The target is Coil containing protein.

Target sequence: MSEVEKKREKLIGSIEKLTIALDEAKEEYKAFCQENPYEAPKQPTIHELRMMREKLGESKNEEHDKANKAAARRVERNKTIADAKGE

Starting nanobody binder, numbered sequentially along the chain: QVQLVETGGGLVQAGGSLRLSCAASGRTISTYRMAWFRQAPGTEREFVALIYLLGTTKYADSVKGRFVISRDNDKNMAYLQMNSLKSEDTAIYYCGAVELLSGSYYLPESEYAYWGQGTQVTVSS

Modelled complex:
């Protein structure tokens, strides 16, 4: 067996040993999590998210949001007019 | 780049045996982990067995002691010997492969880069 092939086999063996160990560690972690599930975090309501944005000073995005909403309404209104004409 | 073709499926009586073969082409499987999964109608594809490059194996609890996975790198083949077959073993069996440097875990089907078309195994009572 060539020195190249000896080195190749050693490297493959090293990677495989670590892969098997990692798989076994993941099995153990998965089994642990099944017996000890995380408590579900309390999810904030839409109202709470809105209040958190205000507290963080997201007011500068109000003008951008208004423009996006107006653009969306204009697109929807144009579609409605086209549908009414049968176009 | 790796094509997999399963053979050996069929109809067998409960308590009987079958041997599935997975022929690979395009690349040698010598740097691939090889696995068998199965899927019954109306179910998700489930893990059956895995063989690592150097011969270490893993099995689903439902088949331990009855099924044996093996490989022959010189012939570019993987095999699944199925003994003591039960009606709940009825499924399409798929051979999958993942390269040495790829994938992060063996149970999810999403970790496998290549799949065969499947072979039907039907176990009659």
């Amino acid at each position: 067996m060539s020195e190249v092939e000896k080195k190749r086999e050693k490297l493959i063996g090293s990677i495989e040993k670590l892969t098997i160990a990692l798989d076994e560690a993941k099995e153990e972690y998965k089994a642990f999590c099944q017996e000890n599930p995380y408590e579900a975090p309390k999810q904030p309501t839409i109202h709470e998210l809105r209040m958190m944005r205000e507290k963080l000073g997201e007011s500068k995005n109000e003008e951008h949001d208004k423009a996006n909403k107006a653009a969306a309404r204009r697109v929807e209104r144009n579609k409605t007019i086209a549908d009414a004409k049968g176009e | 780049q790796v094509q997999l073709v399963e053979t050996g499926g069929g109809l067998v009586q409960a308590g009987g045996s079958l041997r599935l073969s997975c022929a690979a082409s395009g690349r040698t499987i010598s740097t691939y982990r090889m696995a068998w999964f199965r899927q019954a109608p109306g179910t998700e594809r489930e893990f059956v067995a895995l063989i690592y490059l150097l011969g270490t194996t893993k099995y689903a609890d439902s088949v331990k002691g009855r099924f044996v996975i093996s490989r022959d790198n010189d012939k570019n083949m993987a095999y699944l010997q199925m003994n003591s077959l039960k009606s709940e073993d009825t499924a399409i069996y798929y051979c999958g492969a993942v390269e040495l440097l790829s994938g992060s875990y063996y149970l999810p089907e999403s970790e496998y880069a290549y799949w065969g078309q499947g072979t039907q195994v039907t176990v009659s009572s």

All structures and binding effects described here were predicted by computation, and none is an experimental observation.

The first candidate carried L54N in the binder's CDR2, and its predicted effect was negative. L54 had rested against the target's E16 and hydrogen bonded to it through the backbone. Asparagine keeps that backbone but brings a polar amide. The variant could not be placed reliably on the target, so the cause of the loss was unclear.

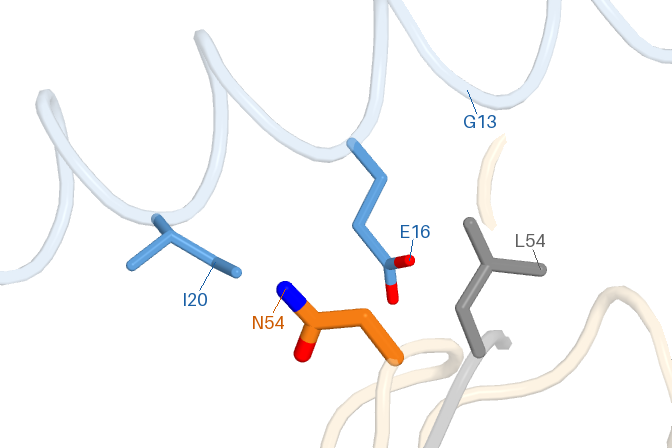
L54N near target G13, E16 and I20, with the old side chain gray, the new one orange and target residues blue. Dashes in these pictures mark polar contacts in a single prediction; a bond that most other predictions lack is treated as absent in the text.

Next door, L53F scored about level with the starting design and was not kept. The phenylalanine retained the backbone hydrogen bond to target E16 and added side-chain contact with I12 and E16. The binder also shifted: its R33 gained a salt bridge to target D23, Y52 reached T19 and T56 hydrogen bonded to E16, while K58 lost its salt bridge to E27 and Y105 left D23 and K26. Gains and losses seem to have cancelled.

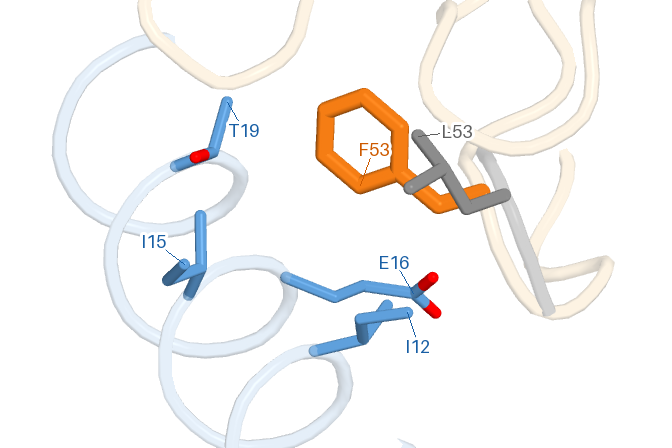
L53F with target I12, I15, E16 and T19, the old binder laid onto the new pose.

E111G, in CDR3, was computed to be unfavorable. The binder's E111 had no stable contact with the target, so no lost interaction explains why the variant's position became uncertain. Glycine may have loosened the loop.

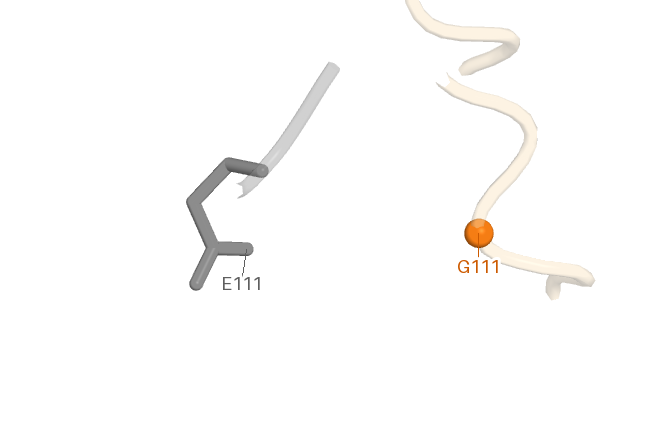
E111G laid onto the earlier pose, with no target residue close enough to draw.

V98I, at the base of CDR3, scored above the starting design and became the best design so far. Neither valine nor isoleucine touched the target consistently. The extra methylene might have helped support the loop, but the contacts offer no explanation.

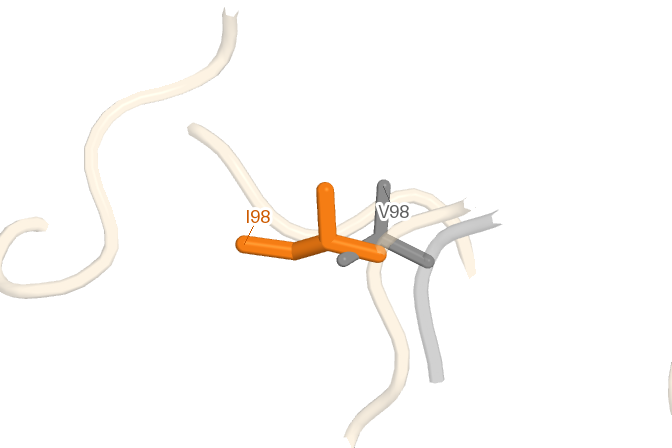
V98I, with no target residue within drawing range.

With I98 now in place, the predicted effect of L107H was negative. This CDR3 leucine also lacked a lasting target contact, yet the histidine variant had no dependable binding mode. A polar ring may have disturbed packing within the nanobody itself.

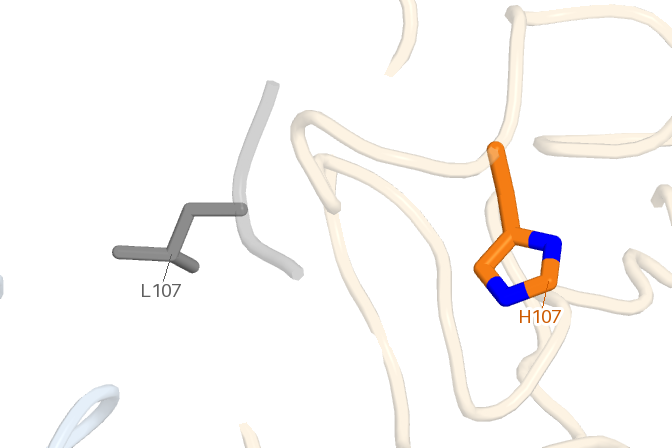
L107H overlaid on the earlier pose, with no target residue near enough to show.

The next candidate combined R33K, L54I and Y105F and scored far below the best design so far. In that design, R33 of CDR1 lay against target T19 and formed a salt bridge with D23, L54 met E16, and Y105 of CDR3 spread over D23, K26, E27 and K30. Each substitution was conservative, but together they altered all three loops and left the placement unresolved. No single one can be blamed.

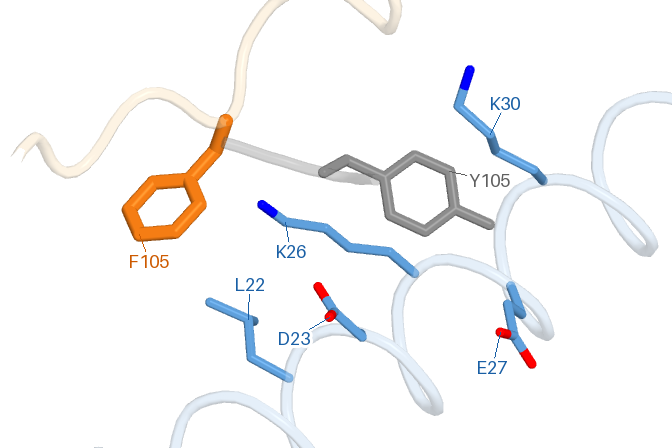
Y105F on the earlier pose, beside target L22, D23, K26, E27 and K30.

R33Y alone was computed to be strongly unfavorable. Tyrosine cannot reproduce the arginine's salt bridge to target D23, which may have mattered in this particular background. With no trustworthy model of the complex, there was no telling what the ring did instead.

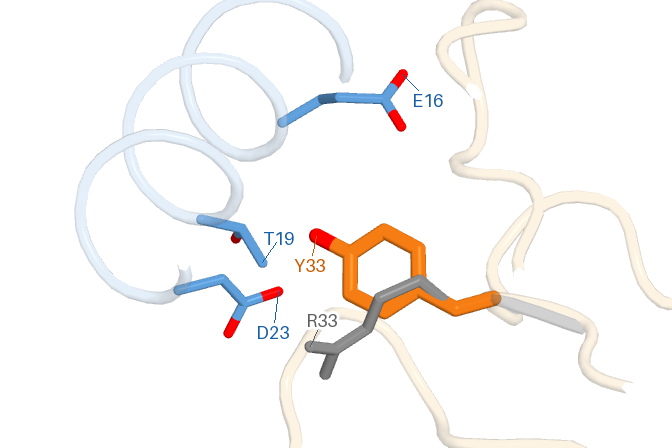
R33Y superposed on the earlier pose, with target E16, T19 and D23.

For Y105E, the predicted effect was large and negative, and the variant found no convincing position. The binder's tyrosine had offered a broad ring to the target's D23, K26, E27 and K30. Glutamate probably gave up much of that surface while bringing a negative charge near D23 and E27, despite the neighboring lysines.

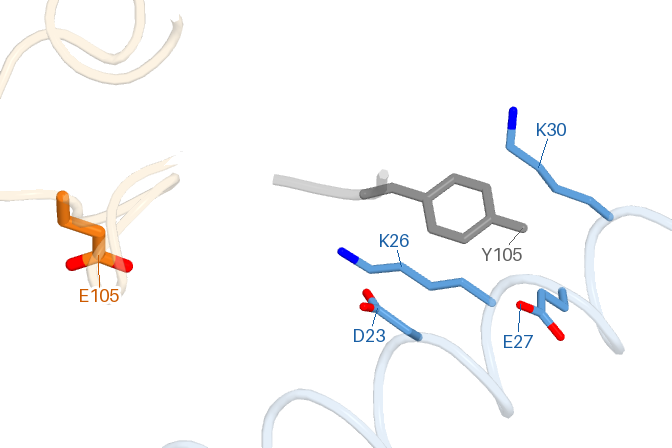
Y105E on the earlier pose, facing target D23, K26, E27 and K30.

R33H, Y52H and G103L together scored far below the best design so far. Besides R33's salt bridge, this put at risk binder Y52, which lay on target E16 and I20 and hydrogen bonded to D23, and binder G103, whose backbone hydrogen bonded to K26. Histidine is shorter than either residue it replaced, and leucine restricts a backbone more than glycine does. Any of these could have contributed to the poorly defined complex.

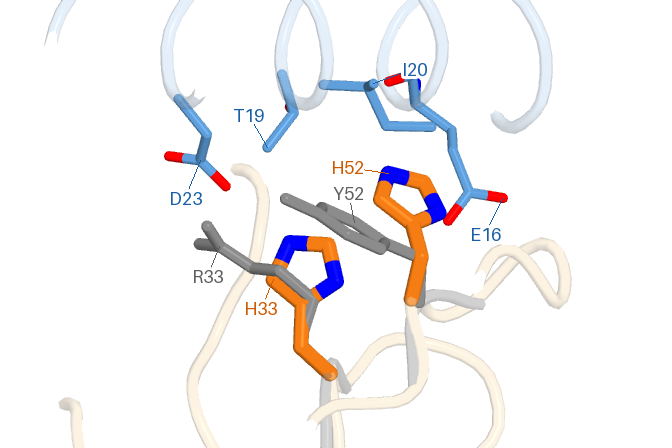
Y52H and R33H laid onto the earlier pose, with target E16, T19, I20 and D23.

Another triple, Y52G, S104N and Y105K, was computed to be highly unfavorable. The binder's S104 had only grazed target D23 and K26, whereas both tyrosines made broad contacts. Removing two aromatic rings at once is a plausible reason that no clear binding mode remained, although the individual effects were not separated.

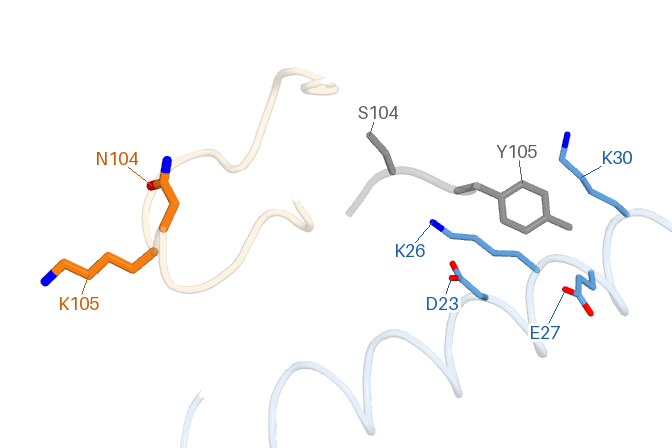
Y105K and S104N on the earlier pose, near target D23, K26, E27 and K30.

Y105W also had a negative predicted effect, though a smaller one than Y105E. Tryptophan preserved an aromatic face for the target's stretch from D23 to K30, but the variant still could not be positioned with confidence. Aromatic character alone was apparently insufficient, and tyrosine's size or hydroxyl may have mattered too.

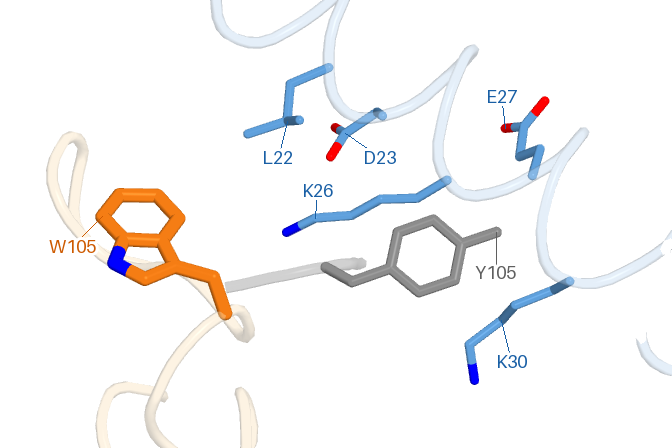
Y105W overlaid on the earlier pose, with target L22, D23, K26, E27 and K30.

At the adjacent CDR3 position, Y106Q scored below the best design so far. The binder's Y106 had leaned on target D23 and E27 and hydrogen bonded to E27. Glutamine can donate a hydrogen bond but lacks the flat ring, which may be why its placement was uncertain.

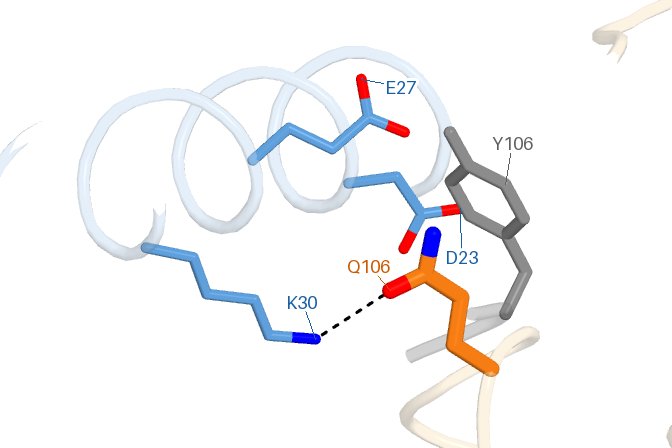
Y106Q beside target D23, E27 and K30.

Y106W was likewise computed to be unfavorable, with no reliable arrangement on the target. Tryptophan has both a ring and a donor, but it is bulkier and its donor points elsewhere. Taken with the glutamine result, this suggested that the fit to target E27 depended on tyrosine's geometry.

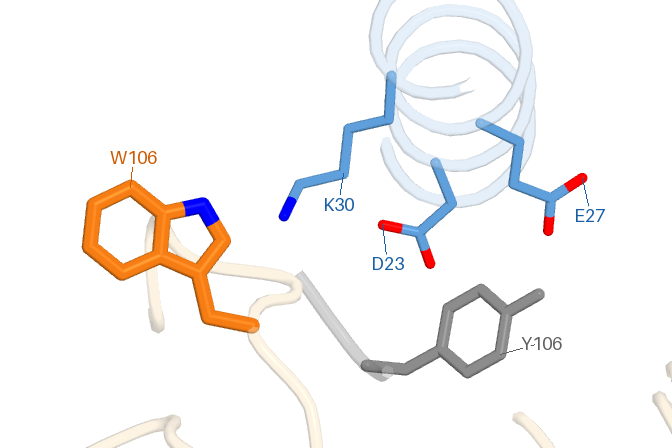
Y106W on the earlier pose, near target D23, E27 and K30.

The predicted effect of combining S104G, Y105W and Y106F was negative. Phenylalanine at binder position 106 lacks the hydroxyl available for bonding to target E27, and glycine removed the serine side chain at the edge of the site. The complex was again ill defined. Since Y105W had been unfavorable alone, little could be inferred about the other two.

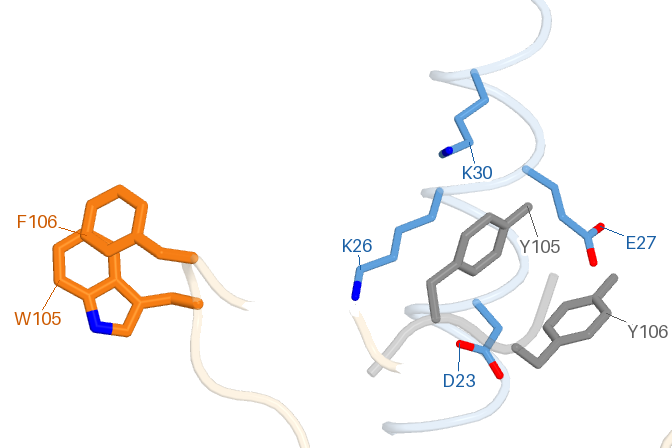
Y105W and Y106F laid onto the earlier pose, with target D23, K26, E27 and K30.

L53F was then tried in the I98 background, where it scored below the best design so far. The binder's L53 had contributed a backbone hydrogen bond to target E16, and this time the phenylalanine variant settled into no firm position. The contacts do not explain why the same substitution had been neutral before.

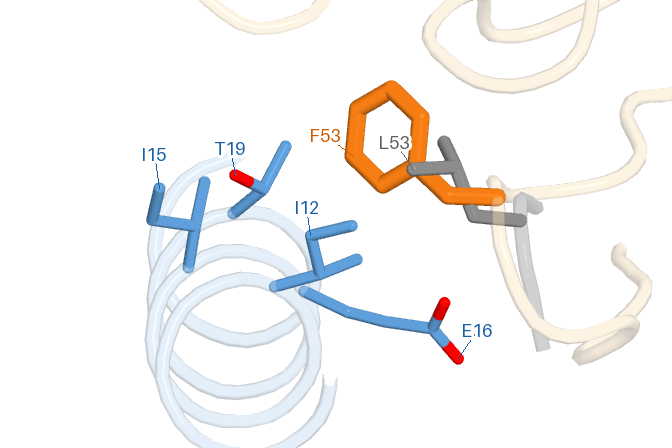
L53F with target I12, I15, E16 and T19.

L54G was computed to be roughly neutral and was not adopted. Glycine kept the backbone hydrogen bond to target E16 but lost the leucine's side-chain contact. Elsewhere, binder Y52 drew away from E16, while K58 gained contact with target E27 and L100 with I12. The leucine side chain thus seemed dispensable, so its removal alone was unlikely to explain the L54N result.

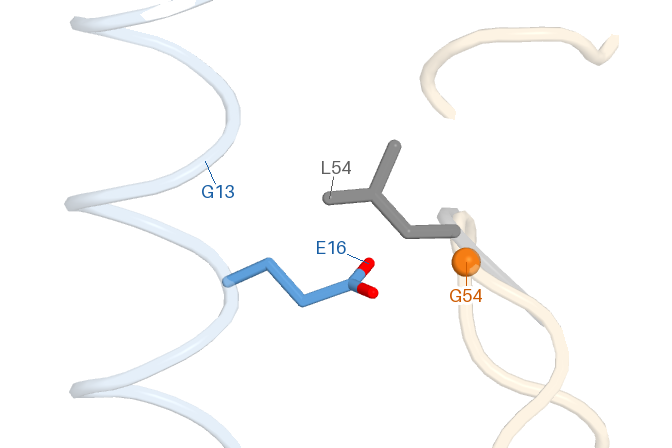
L54G next to target G13 and E16.

A candidate with L53I, L54F and P108D scored far above the best design so far and replaced it. Both CDR2 residues kept their backbone hydrogen bonds to target E16. I53 now touched target I12, and F54 extended across E9, I12, G13 and E16, where the leucine had reached only E16. Binder L100 also gained contact with I12. In CDR3, P108 had brushed target K30, whereas D108 made no persistent contact.

A glycine in a helix leaves a shallow opening that a flat ring can cover, so F54 over target G13, with nonpolar side chains gathered around I12, is an attractive explanation. However, none of the three substitutions was tested alone.

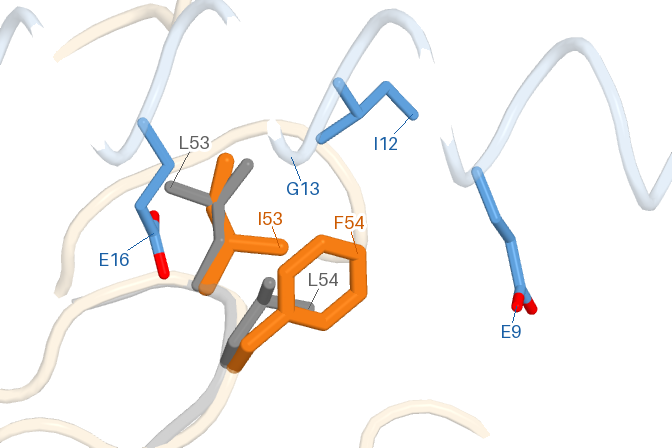
L54F and L53I against target E9, I12, G13 and E16.

On this new background, L100E had a negative predicted effect. The CDR3 leucine had nestled against target I12 and I15. Glutamate instead lay against E16 and hydrogen bonded to its backbone, bringing like charges close together, and binder I53 lost its contact with I12. The new bond probably could not repay the repulsion and the lost hydrophobic packing.

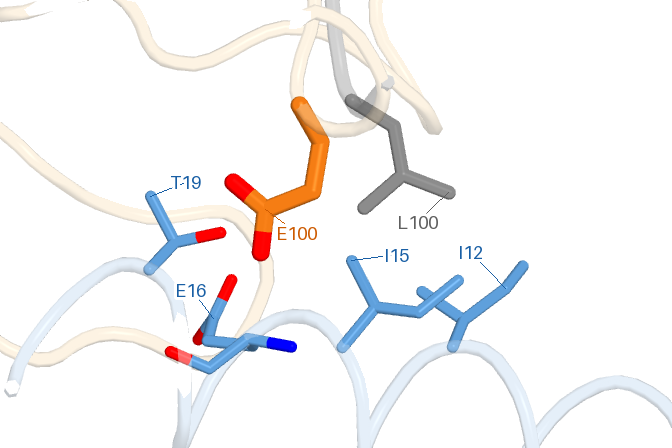
L100E among target I12, I15, E16 and T19.

R33Y was tried again, now alongside I53, F54, I98 and D108. It was computed to be favorable and was kept. The arginine's salt bridge to target D23 disappeared, but the tyrosine lay against E16 and T19 and hydrogen bonded to T19. Perhaps the remodelled CDR2 held the binder well enough for the ring to settle where it previously could not. The salt bridge was evidently not essential here.

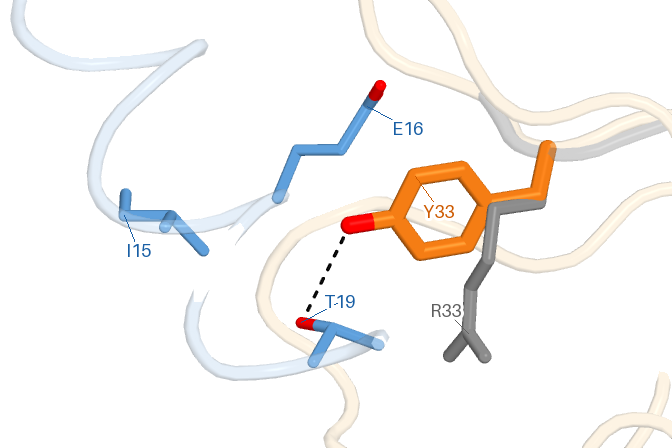
R33Y with target I15, E16 and T19, the old binder laid onto the new pose.

This last candidate was the best overall, carrying R33Y, L53I, L54F, V98I and P108D. It scored far above the starting design, and its predicted interface was moderately confident.

Final sequence: QVQLVETGGGLVQAGGSLRLSCAASGRTISTYYMAWFRQAPGTEREFVALIYIFGTTKYADSVKGRFVISRDNDKNMAYLQMNSLKSEDTAIYYCGAIELLSGSYYLDESEYAYWGQGTQVTVSS

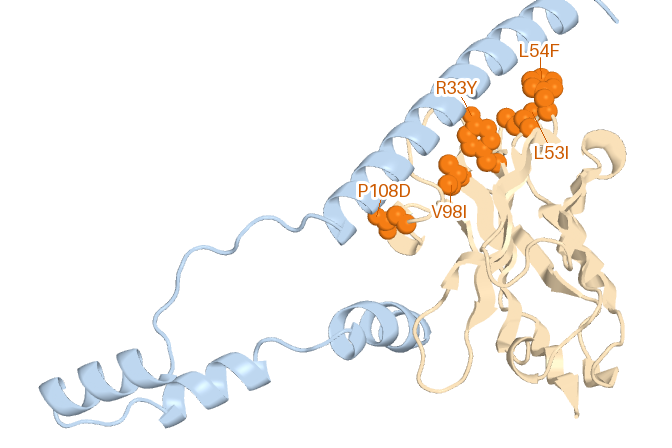
The whole final complex, with the target pale blue, the binder pale orange and side chains that differ from the start as orange spheres.

The predictions favor a binder that covers the target's helical face from E9 to K30 with nonpolar and aromatic side chains. Around target I12, G13 and I15, they favor hydrophobic residues such as the binder's I53, F54 and L100, with the backbone at 53 and 54 hydrogen bonding to E16. In the middle, they favor tyrosines that both cover the helix and hydrogen bond to it: binder Y52 to target D23 and, with the altered CDR2 and D108 present, Y33 to T19. Binder Y52 and T56 also cover target I20. At the far end, tyrosine was preferred to every replacement tried at binder positions 105 and 106, which together meet target D23, K26, E27 and K30, while binder K58 supplies a positive charge for E24 and E27.

The predictions argue against acidic residues at binder positions 100 and 105, near the target's own carboxylates, and against tryptophan in place of Y105 or Y106. They also favor care away from the interface, where I98 helped while H107 and G111 hurt, and retesting a substitution once the surrounding loops have changed.